Designing a minibinder for the YcfL lipoprotein

The binder covers a patch of Dickeya YcfL made up of an exposed strand edge, a tyrosine-rich sheet face, and loops that mix hydrophobic and acidic side chains. The starting 82-residue minibinder meets this surface with one strand and two helices. All structures and binding effects here come from a computer model's assessment of the interface, not from measurement.

Target sequence: MRLFALSLIGLMLAGCSKTASLAINPAQTRVLDASVVAAGITVSEPAWRSTPTGQQVSARIHNASAHPVTVSCRFYWYDQQGLEVMPVSPVQTVVVPAYAEVDVTASRVAPSARQVRLYLFL

Starting binder: DEDDEPVIVIRTAADFRRLARSLVRFVDRGEPIVRAAGDREALALARRLREMHRAGESGSAGVRQFHELFRRFNRRLRRLLQ

Modelled complex:
């Protein structure tokens, strides 16, 4: 995105309603505990997609190590302002085989959910 | 801005501070709203979150606790705005 557009967006946000400035940083979609990375685990940026039953988010967990790793993860949902959208998605636990990938998904919990943050832990 | 990294890996106190900075900015922006509503619990959560940010929590348990307190502040703010 061009730098002058960031300035214009900032000016518009400053002139908008009281709630326009509350947004959580949407670029920070993934948080990994150090133990997850040390185990050889990475994860793709969560991607939104439409399905016949609604919107969902999918992310691909990759294991670069020679050992299977059991990973826990949780999706947190936020509206366009950065306010959390309920209900809370459950913790998912998956085994990622050595040198392999596993997809994790979650259905959008409500129509207002426009942002997601995925936490990975062991 | 380095603080806007798309993936946050928390190994050190500095890593935690990077994650927490964007969340504390949200708290700072929301605090006037909760203060105007007289929500003393939300104000206490804001104070606790700032203290944890300054202290530089790093273990997985500290990160989860920080995030849980952030979620509590976020939900209280949401109720005021609905």
């Amino acid at each position: 995105m061009r730098l002058f557009a960031l300035s214009l967006i900032g000016l518009m946000l400053a002139g908008c309603s009281k709630t326009a400035s509350l947004a959580i940083n949407p670029a920070q979609t993934r948080v990994l505990d150090a133990s997850v990375v040390a185990a050889g685990i990475t994860v793709s940026e969560p991607a939104w997609r439409s399905t016949p039953t609604g919107q969902q988010v999918s992310a691909r967990i990759h294991n670069a190590s020679a050992h299977p790793v059991t990973v826990s993860c949780r999706f947190y949902w936020y509206d366009q302002q950065g306010l959390e959208v309920m209900p809370v998605s459950p913790v998912q636990t998956v085994v990622v085989p050595a040198y392999a990938e596993v997809d994790v998904t979650a259905s959008r919990v409500a129509p207002s959910a426009r942002q997601v943050r995925l936490y990975l832990f062991l | 801005d380095e603080d806007d990294e798309p993936v946050i890996v928390i190994r050190t106190a500095a890593d935690f501070r990077r994650l927490a900075r964007s969340l504390v900015r949200f708290v700072d922006r929301g605090e006037p709203i909760v203060r105007a509503a007289g929500d003393r619990e939300a104000l206490a959560l804001a104070r606790r979150l700032r203290e944890m940010h300054r202290a530089g929590e790093s273990g997985s348990a500290g990160v989860r606790q920080f995030h849980e307190l952030f979620r509590r502040f976020n939900r209280r703010l949401r109720r005021l705005l609905q």

The binder's strand, residues 7 to 10, pairs with the target's strand around Arg30 to Leu32. Binder positions 19 to 33 lie in its first helix, and 60 to 81 in its third. Substitutions always refer to the binder, and each variant is built on the running best and compared with it.

1. Q: What does V7L/I8Y/L23D/R78F do? On the binder's strand, Val7 rests on target Arg30, and Ile8 on target Gln28 and Val31. Binder Leu23 grazes target Arg117, while binder Arg78 forms a salt bridge with target Asp79. A: Predicted affinity decreases sharply, and the model cannot place the binder reliably. A charge at hydrophobic position 23 or the loss of arginine could be responsible.

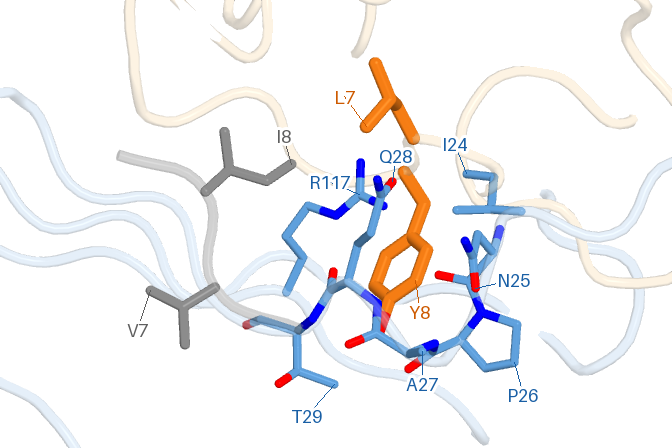
I8Y/V7L is overlaid on the earlier pose near target Ile24, Gln28 and Arg117, with old side chains gray, new ones orange and target residues blue. These views use one predicted model apiece and draw its polar contacts as dashes; only those that persist from model to model count as bonds in the text.

2. Q: How does I8V/F26Q/R64P/N74Q fare? Besides shortening strand residue Ile8, it replaces Phe26, which lies against target Leu22, Ile24 and Gly82; Arg64, which pairs with target Asp33; and Asn74, which hydrogen-bonds to the target backbone at Gly82 and Glu84. A: Predicted affinity is lower, with no dependable binding geometry. Proline inside the third helix is a likely culprit, since it interrupts helical hydrogen bonding.

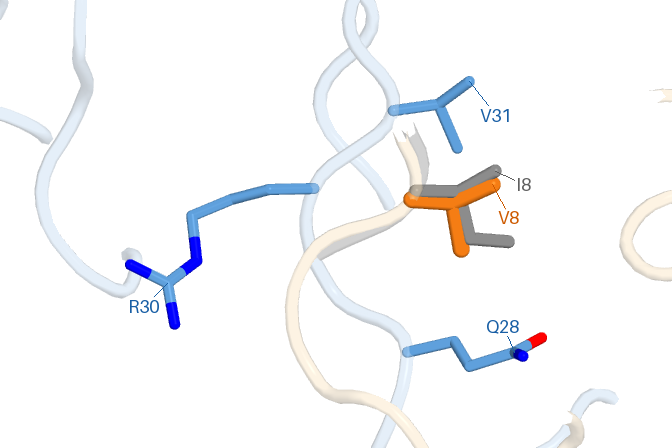
I8V is shown with target Gln28, Arg30 and Val31.

3. Q: What follows from F26Y/R29K/S60L/R75K? Binder Phe26 and Arg29 meet the target loop spanning Ser21 to Ile24, binder Ser60 hydrogen-bonds to target Asp33, and binder Arg75 pairs with target Glu84. A: Predicted affinity decreases, and the placement is uncertain. Leucine cannot make serine's side-chain hydrogen bond, though the more conservative substitutions may also contribute.

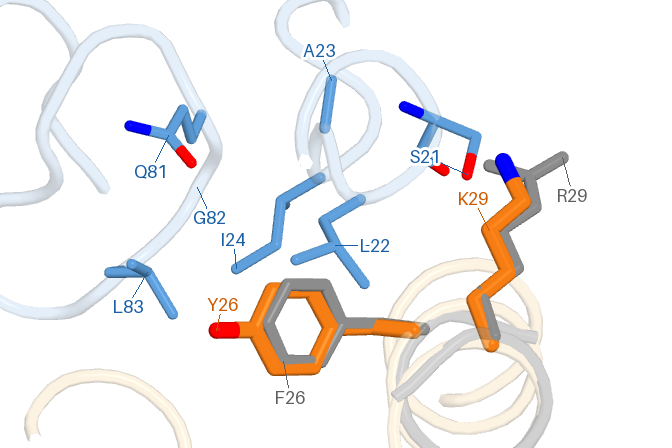
F26Y/R29K is overlaid on the earlier pose beside target Ser21, Leu22 and Ile24.

4. Q: What about L23P/F26Y/R75I? Binder Leu23 lies at the fringe of the interface, Phe26 contacts target Leu22 and Ile24, and Arg75 reaches target Glu84 and Met86. A: Predicted affinity is far lower, and no clear pose emerges. Proline may distort the first helix, and isoleucine cannot form a salt bridge.

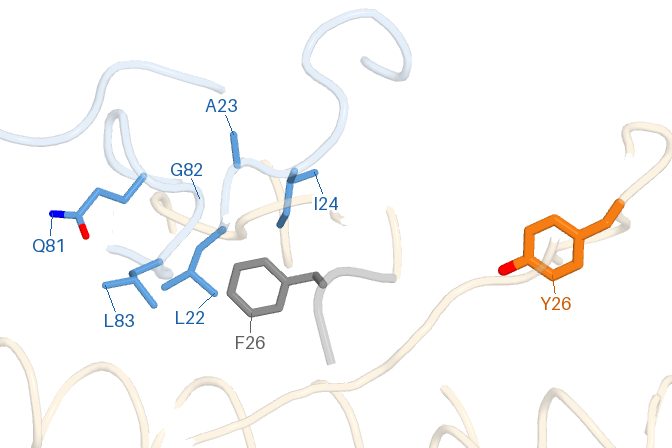
F26Y is overlaid on the earlier pose near target Leu22, Ile24 and Gly82.

5. Q: How does S22N/R29L/R71Q/R78H compare? Binder Ser22 and Arg29 hydrogen-bond to target Gln28 and Ser21, respectively, while binder Arg71 and Arg78 pair with target Glu84 and Asp79. A: Predicted affinity decreases greatly, without a trustworthy pose. Removing these arginines plausibly spoils the charge match with the target's acidic residues.

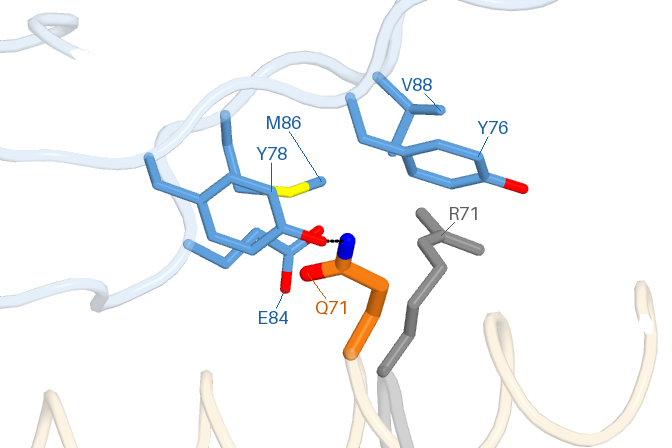
R71Q appears with target Tyr76, Tyr78 and Glu84.

6. Q: What happens with I10L/L19Y/F26I? Binder Ile10 makes backbone hydrogen bonds with target Leu32 and Ala34, Leu19 touches target Val31, and Phe26 contacts target Leu22, Ile24 and Gly82. A: Predicted affinity increases, making this the running best. Binder Leu10 adds contact with target Val31, Tyr19 reaches target Arg117 as well as Val31, and Ile26 trades target Ile24 for Ala23. Fuller packing around target Val31 may explain the gain, although no substitution is isolated.

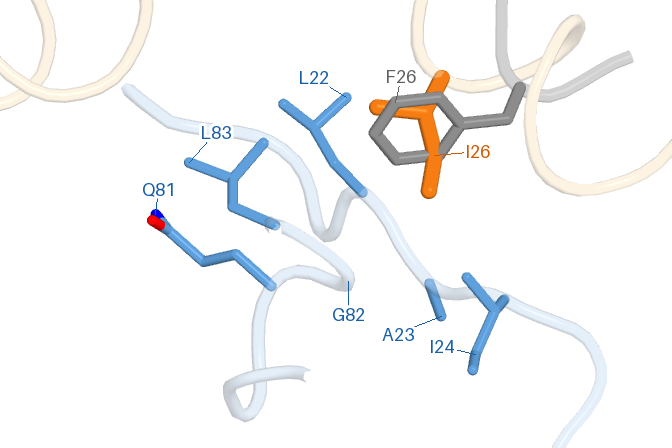
F26I is shown among target Leu22, Ala23, Ile24 and Gly82.

7. Q: What does D3Y/V7D/R78H do? The backbone of binder loop residue Asp3 bonds to target Asn25, Val7 rests on target Arg30, and Arg78 engages target Asp79, Leu83 and Glu84. A: Predicted affinity is lower. Binder Tyr3 finds target Glu101 and Asp7 forms a salt bridge with target Arg30, but His78 keeps only target Leu83, and binder Pro6 loses its backbone pairing. These losses may outweigh the new polar contacts.

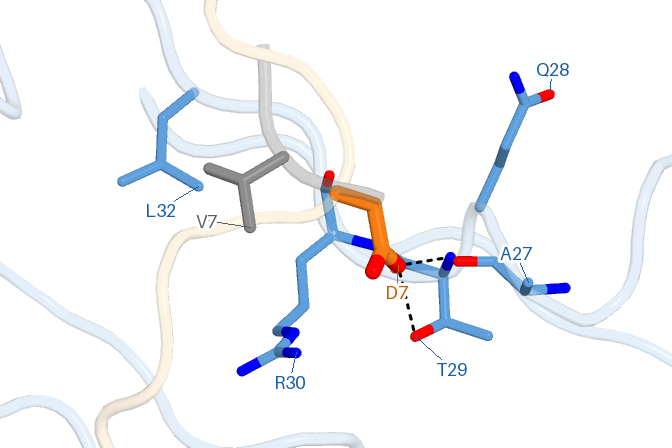
V7D appears beside target Gln28, Thr29 and Arg30.

8. Q: How does D3S/L10M/L81Q fare? Binder Asp3 bonds to target Asn25, Leu10 touches target Val31, and Leu81, near the end of the third helix, only brushes target Leu83 and its surroundings. A: Predicted affinity is higher, and all three substitutions carry forward. Binder Met10 keeps the strand pairing, Ser3 and Gln81 make little contact, and Ile8 regains target Val31. With binder Pro6 losing its backbone bonds, the contacts do not clearly explain the gain.

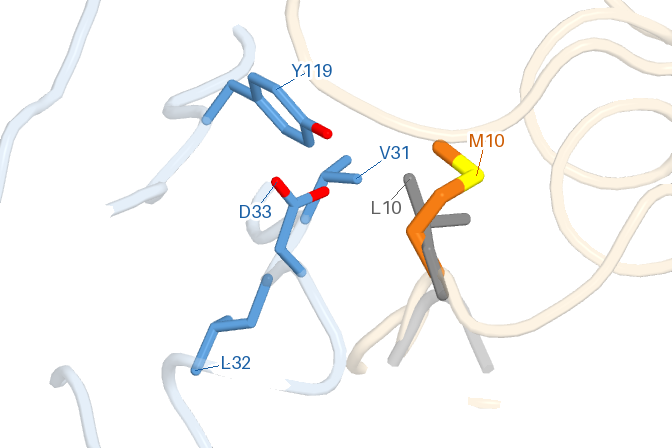
L10M is shown with target Val31, Leu32 and Tyr119.

9. Q: What about M10L/S22G/Q81L? Binder Met10 pairs with the target strand, Ser22 now touches target Ile24, and Gln81 grazes target Leu83. A: Predicted affinity is essentially unchanged, so the running best stays. Binder Leu10 picks up target Val31, Gly22 gives up target Ile24, and Leu81 finds no lasting partner. Small effects may cancel.

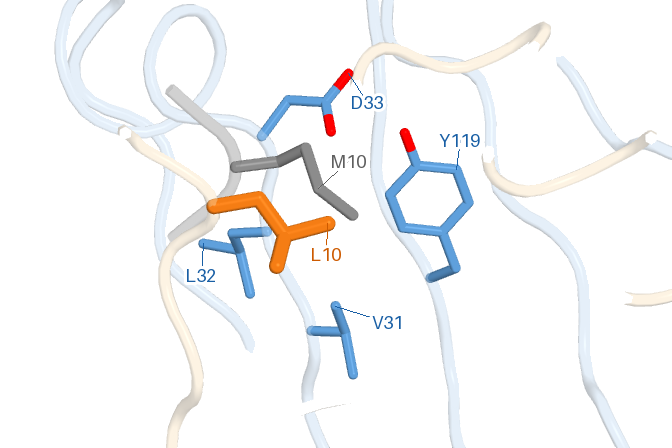
M10L appears near target Val31, Asp33 and Tyr119.

10. Q: What follows from I8V/Y19F/V63L? Binder Ile8 contacts target Gln28 and Val31, Tyr19 contacts target Val31 and Arg117, and Val63 sits on target Tyr76 and Tyr119. A: Predicted affinity decreases steeply. Binder Val8 and Phe19 keep their partners, while Leu63 loses target Tyr76. The missing tyrosine hydroxyl or an altered fit at position 63 may matter, but the contacts hardly account for so large a drop.

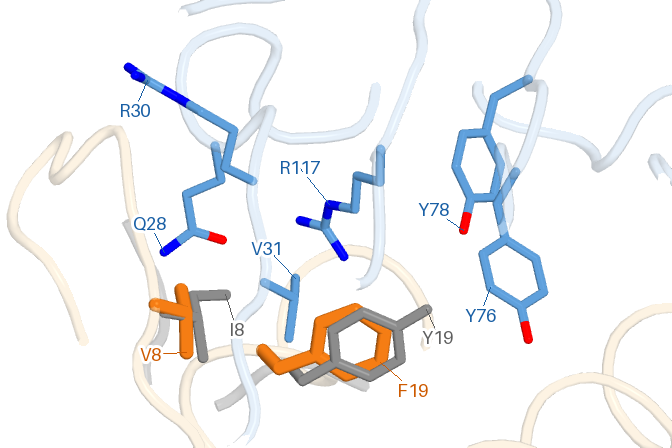
I8V/Y19F is shown with target Gln28, Val31 and Arg117.

11. Q: How does S3D/I26F/V63Y/Q81L compare? Binder Ser3 and Gln81 scarcely meet the target, Ile26 touches target Ala23 and Gly82, and Val63 sits on target Tyr76 and Tyr119. A: Predicted affinity increases, and this becomes the running best. The pose shifts, with binder Tyr63 lying against target Val31 and Tyr119 and hydrogen-bonding to target Asp33, which also regains its salt bridge with binder Arg64. Binder Phe26 recovers target Leu22 and Ile24, Leu81 meets target Leu83, and Asp3 stays peripheral. Tyrosine seems suited to this partly hydrophobic, partly acidic spot, though the three reversions may share the credit.

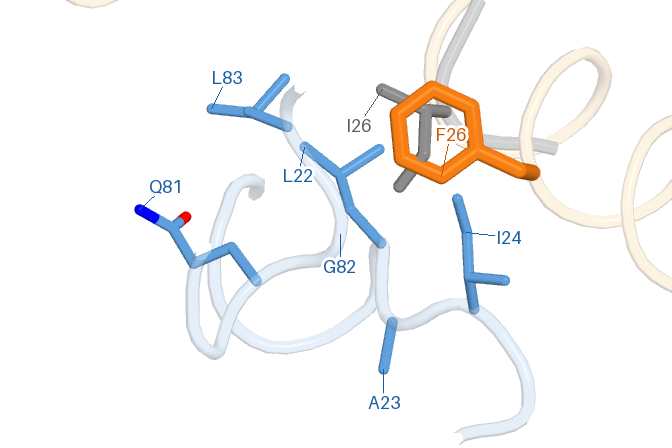
I26F appears among target Leu22, Ile24 and Gly82.

12. Q: What happens with M10Y/F26Y/L77Q? Binder Met10 now touches target Val31, Phe26 covers target Leu22 and Ile24, and Leu77 contacts target Leu22 and Leu83. A: Predicted affinity is much lower, and the binder has no reliable placement. The tyrosines may crowd their sites, while glutamine brings a polar group between leucines.

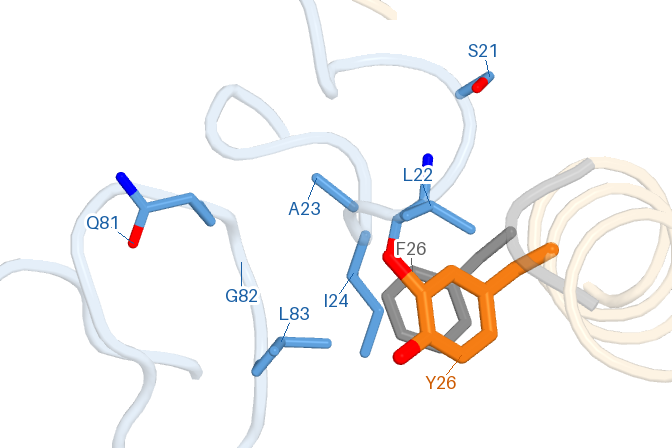
F26Y is shown beside target Leu22, Ile24 and Leu83.

13. Q: What does F26Q/Q65E/N74Q do? Binder Phe26 covers target Leu22 and Ile24, Gln65 has no regular target partner, and Asn74 bonds to the target backbone at Gly82 and Glu84. A: Predicted affinity stays about level, and the variant is not kept. Binder Gln26 retains much of the packing and hydrogen-bonds to the target backbone at Leu22 and Gly82, perhaps compensating for the lost ring. Binder Gln74 preserves the bonds that asparagine makes.

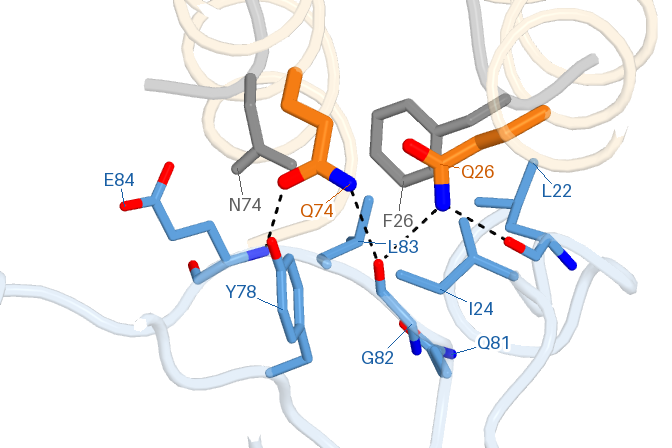
F26Q/N74Q appears with target Leu22, Gly82 and Glu84.

14. Q: How does V9A/Y19F/R71Y fare? Binder Val9 touches target Val37, Tyr19 now hydrogen-bonds to target Tyr119, and Arg71 lies on target Tyr76 while pairing with target Glu84. A: There is a large decrease in predicted affinity. Binder Ala9 hardly reaches the target, and Phe19 loses target Tyr119. Binder Tyr71 spreads over target Tyr76, Tyr78 and Val88, but this packing apparently cannot offset the lost salt bridge and other contacts.

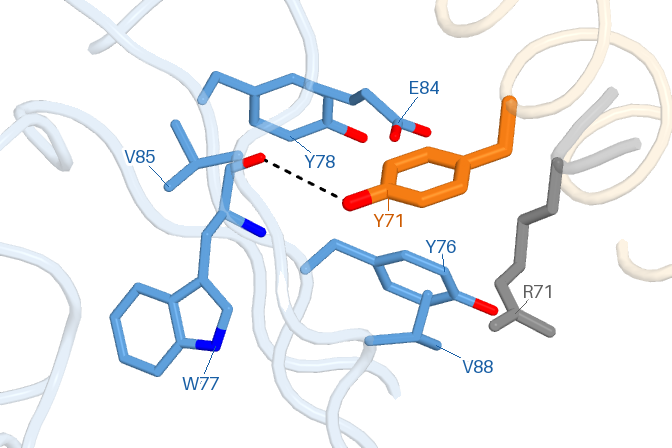
R71Y is shown with target Tyr76, Tyr78, Glu84 and Val88.

15. Q: What about E5L/R75L/R78Y? Binder loop residue Glu5 brushes target Ala27 and Gln28, Arg75 now only grazes target Glu84, and Arg78 rests on target Leu83 while bonding to the target backbone at Glu84. A: Predicted affinity is far lower. Binder Leu5 remains peripheral, Leu75 meets target Met86, and Tyr78 keeps the packing without the hydrogen bond. Losing that bond, along with positive charge near an acidic loop, is a plausible cause.

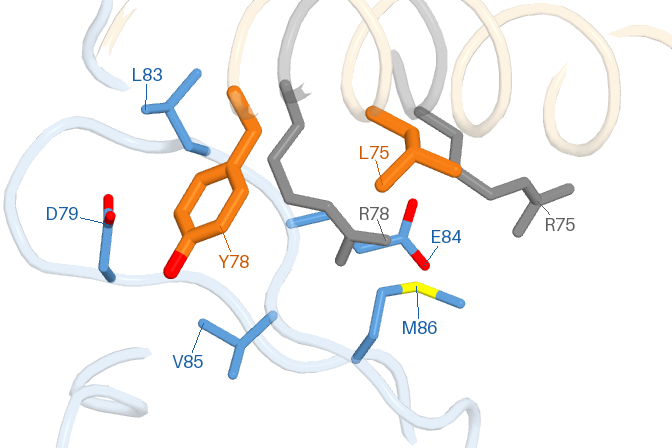
R78Y/R75L appears beside target Asp79, Leu83, Glu84 and Met86.

16. Q: What follows from M10L/Y19F/F26Q/Y63F? Binder Met10, Tyr19 and Tyr63 surround target Val31, the tyrosines bonding to target Tyr119 and Asp33, while binder Phe26 covers target Leu22 and Ile24. A: Predicted affinity decreases sharply. Binder Leu10 and Phe19 still touch target Val31, but the hydroxyl bonds are gone, Phe63 has no persistent contact, and Gln26 only skims its site. This suggests that the hydroxyls help seat both helices.

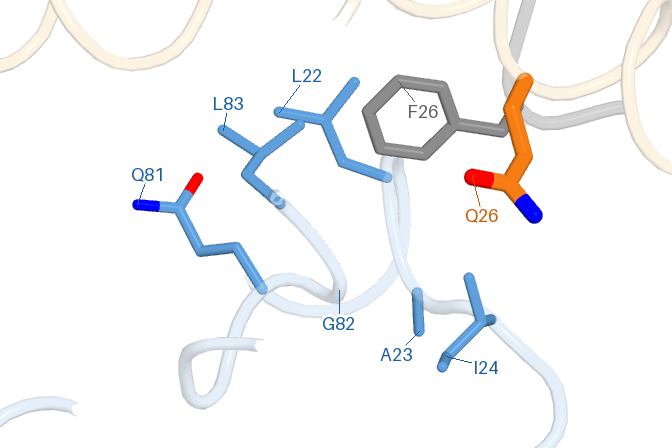
F26Q is shown near target Leu22, Ile24 and Gly82.

17. Q: How does P6E/I8V/I33E compare? Binder Pro6 and Ile8 pair through their backbones with target Thr29, Arg30 and Leu32, while binder Ile33 has no consistent partner. A: Predicted affinity is about the same, leaving the running best in place. The pairing survives, binder Val8 touches target Gln28, and Glu33 touches target Lys18. Binder Glu6 gains a salt bridge with target Arg30, possibly offset by repulsion from nearby target Glu45.

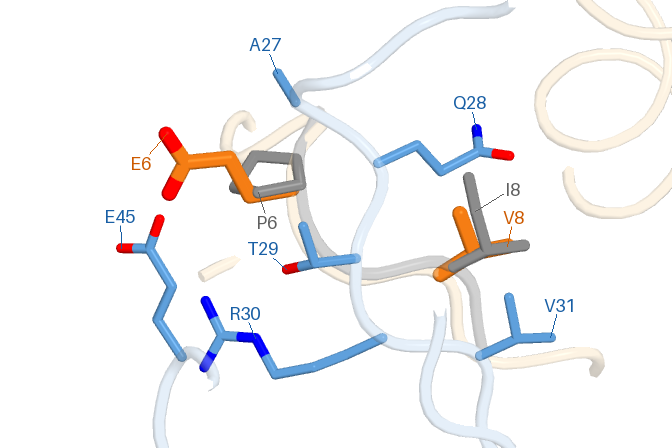
P6E/I8V appears with target Gln28, Arg30 and Glu45.

18. Q: What happens with Y19V/L77M/R78N? Binder Tyr19 engages target Val31 and Tyr119, while binder Leu77 and Arg78 both lean on target Leu83. A: Predicted affinity is much lower, and the model settles on no clear arrangement. Valine and asparagine may be too short to reach the partners of the residues they replace.

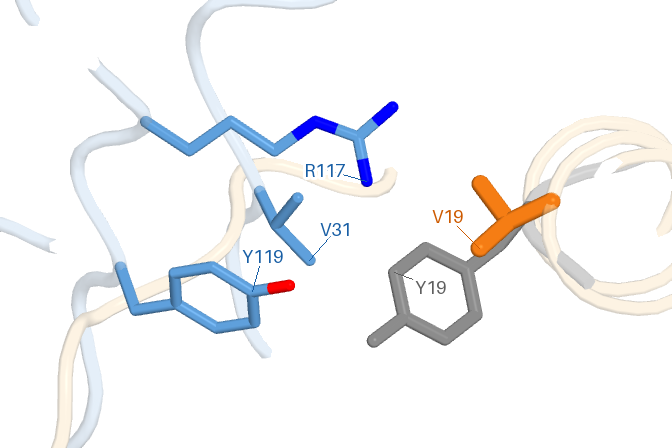
Y19V is overlaid on the earlier pose near target Val31, Arg117 and Tyr119.

19. Q: What does E5D/I8E/L77F do? Binder Glu5 grazes target Ala27 and Gln28, Ile8 pairs with the target strand, and Leu77 contacts target Leu22 and Leu83. A: Predicted affinity decreases greatly. Binder Asp5 stays peripheral and Glu8 keeps its backbone bonds, but Pro6 loses its pairing, Phe77 misses target Leu22, and Phe26 loses target Ile24. A charge near hydrophobic target Val31, or extra bulk at position 77, may disturb the fit.

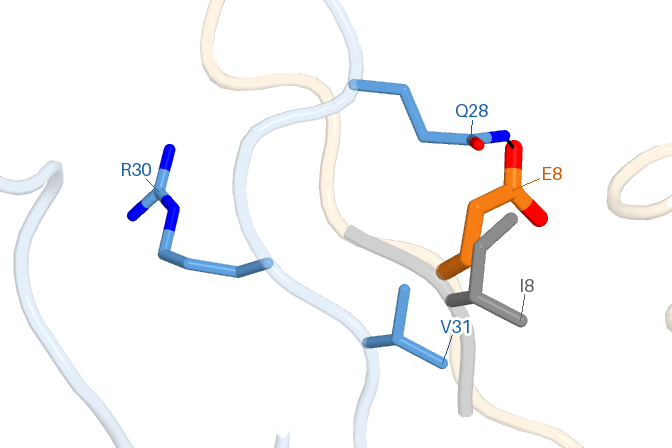
I8E is shown beside target Gln28, Arg30 and Val31.

The overall best is variant 11, whose predicted affinity is far higher than that of the start. After the reversions, its net substitutions are I10M/L19Y/V63Y.

Final binder: DEDDEPVIVMRTAADFRRYARSLVRFVDRGEPIVRAAGDREALALARRLREMHRAGESGSAGYRQFHELFRRFNRRLRRLLQ

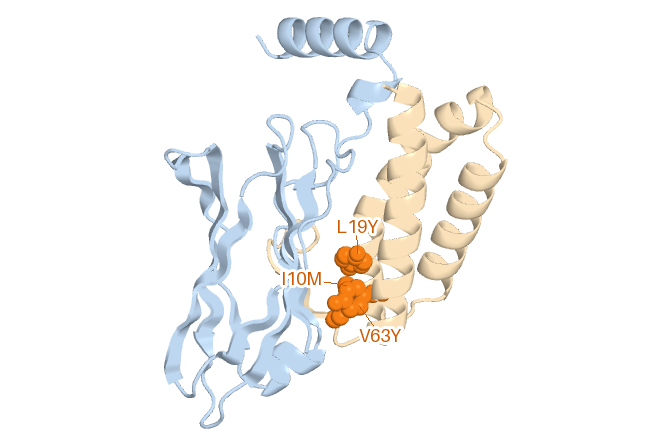
The final complex shows the target in pale blue and the binder in pale orange, with side chains that differ from the start as orange spheres.

For this target, the predictions favor a binder whose backbone at positions 6 to 10 pairs with target Thr29 to Leu32, with isoleucine or valine at 8 and methionine or leucine at 10. They favor tyrosines at 19 and 63, whose rings cover target Val31 and whose hydroxyls reach target Tyr119 and Asp33. Every variant that replaces binder Tyr19 has far lower predicted affinity, although each also carries other substitutions.

Around that core, the predictions favor arginines at binder positions 64, 71 and 78, facing target Asp33 and the Glu84 loop, and an amide at 74 to bond with the target backbone. Binder His67, never varied, sits on target Tyr76 and Tyr119. Phenylalanine at 26 and leucine at 77 suit the hydrophobic patch around target Leu22, with glutamine at 26 tolerated in one setting.

The combinations that the predictions disfavor include those with proline in a contacting helix, tyrosine at 10 or 26, a bulky or charged residue at 8, or the loss of an arginine at 71, 75 or 78. A new salt bridge at the strand's edge does not necessarily raise predicted affinity, especially where it sits near a like charge or comes with lost backbone pairing.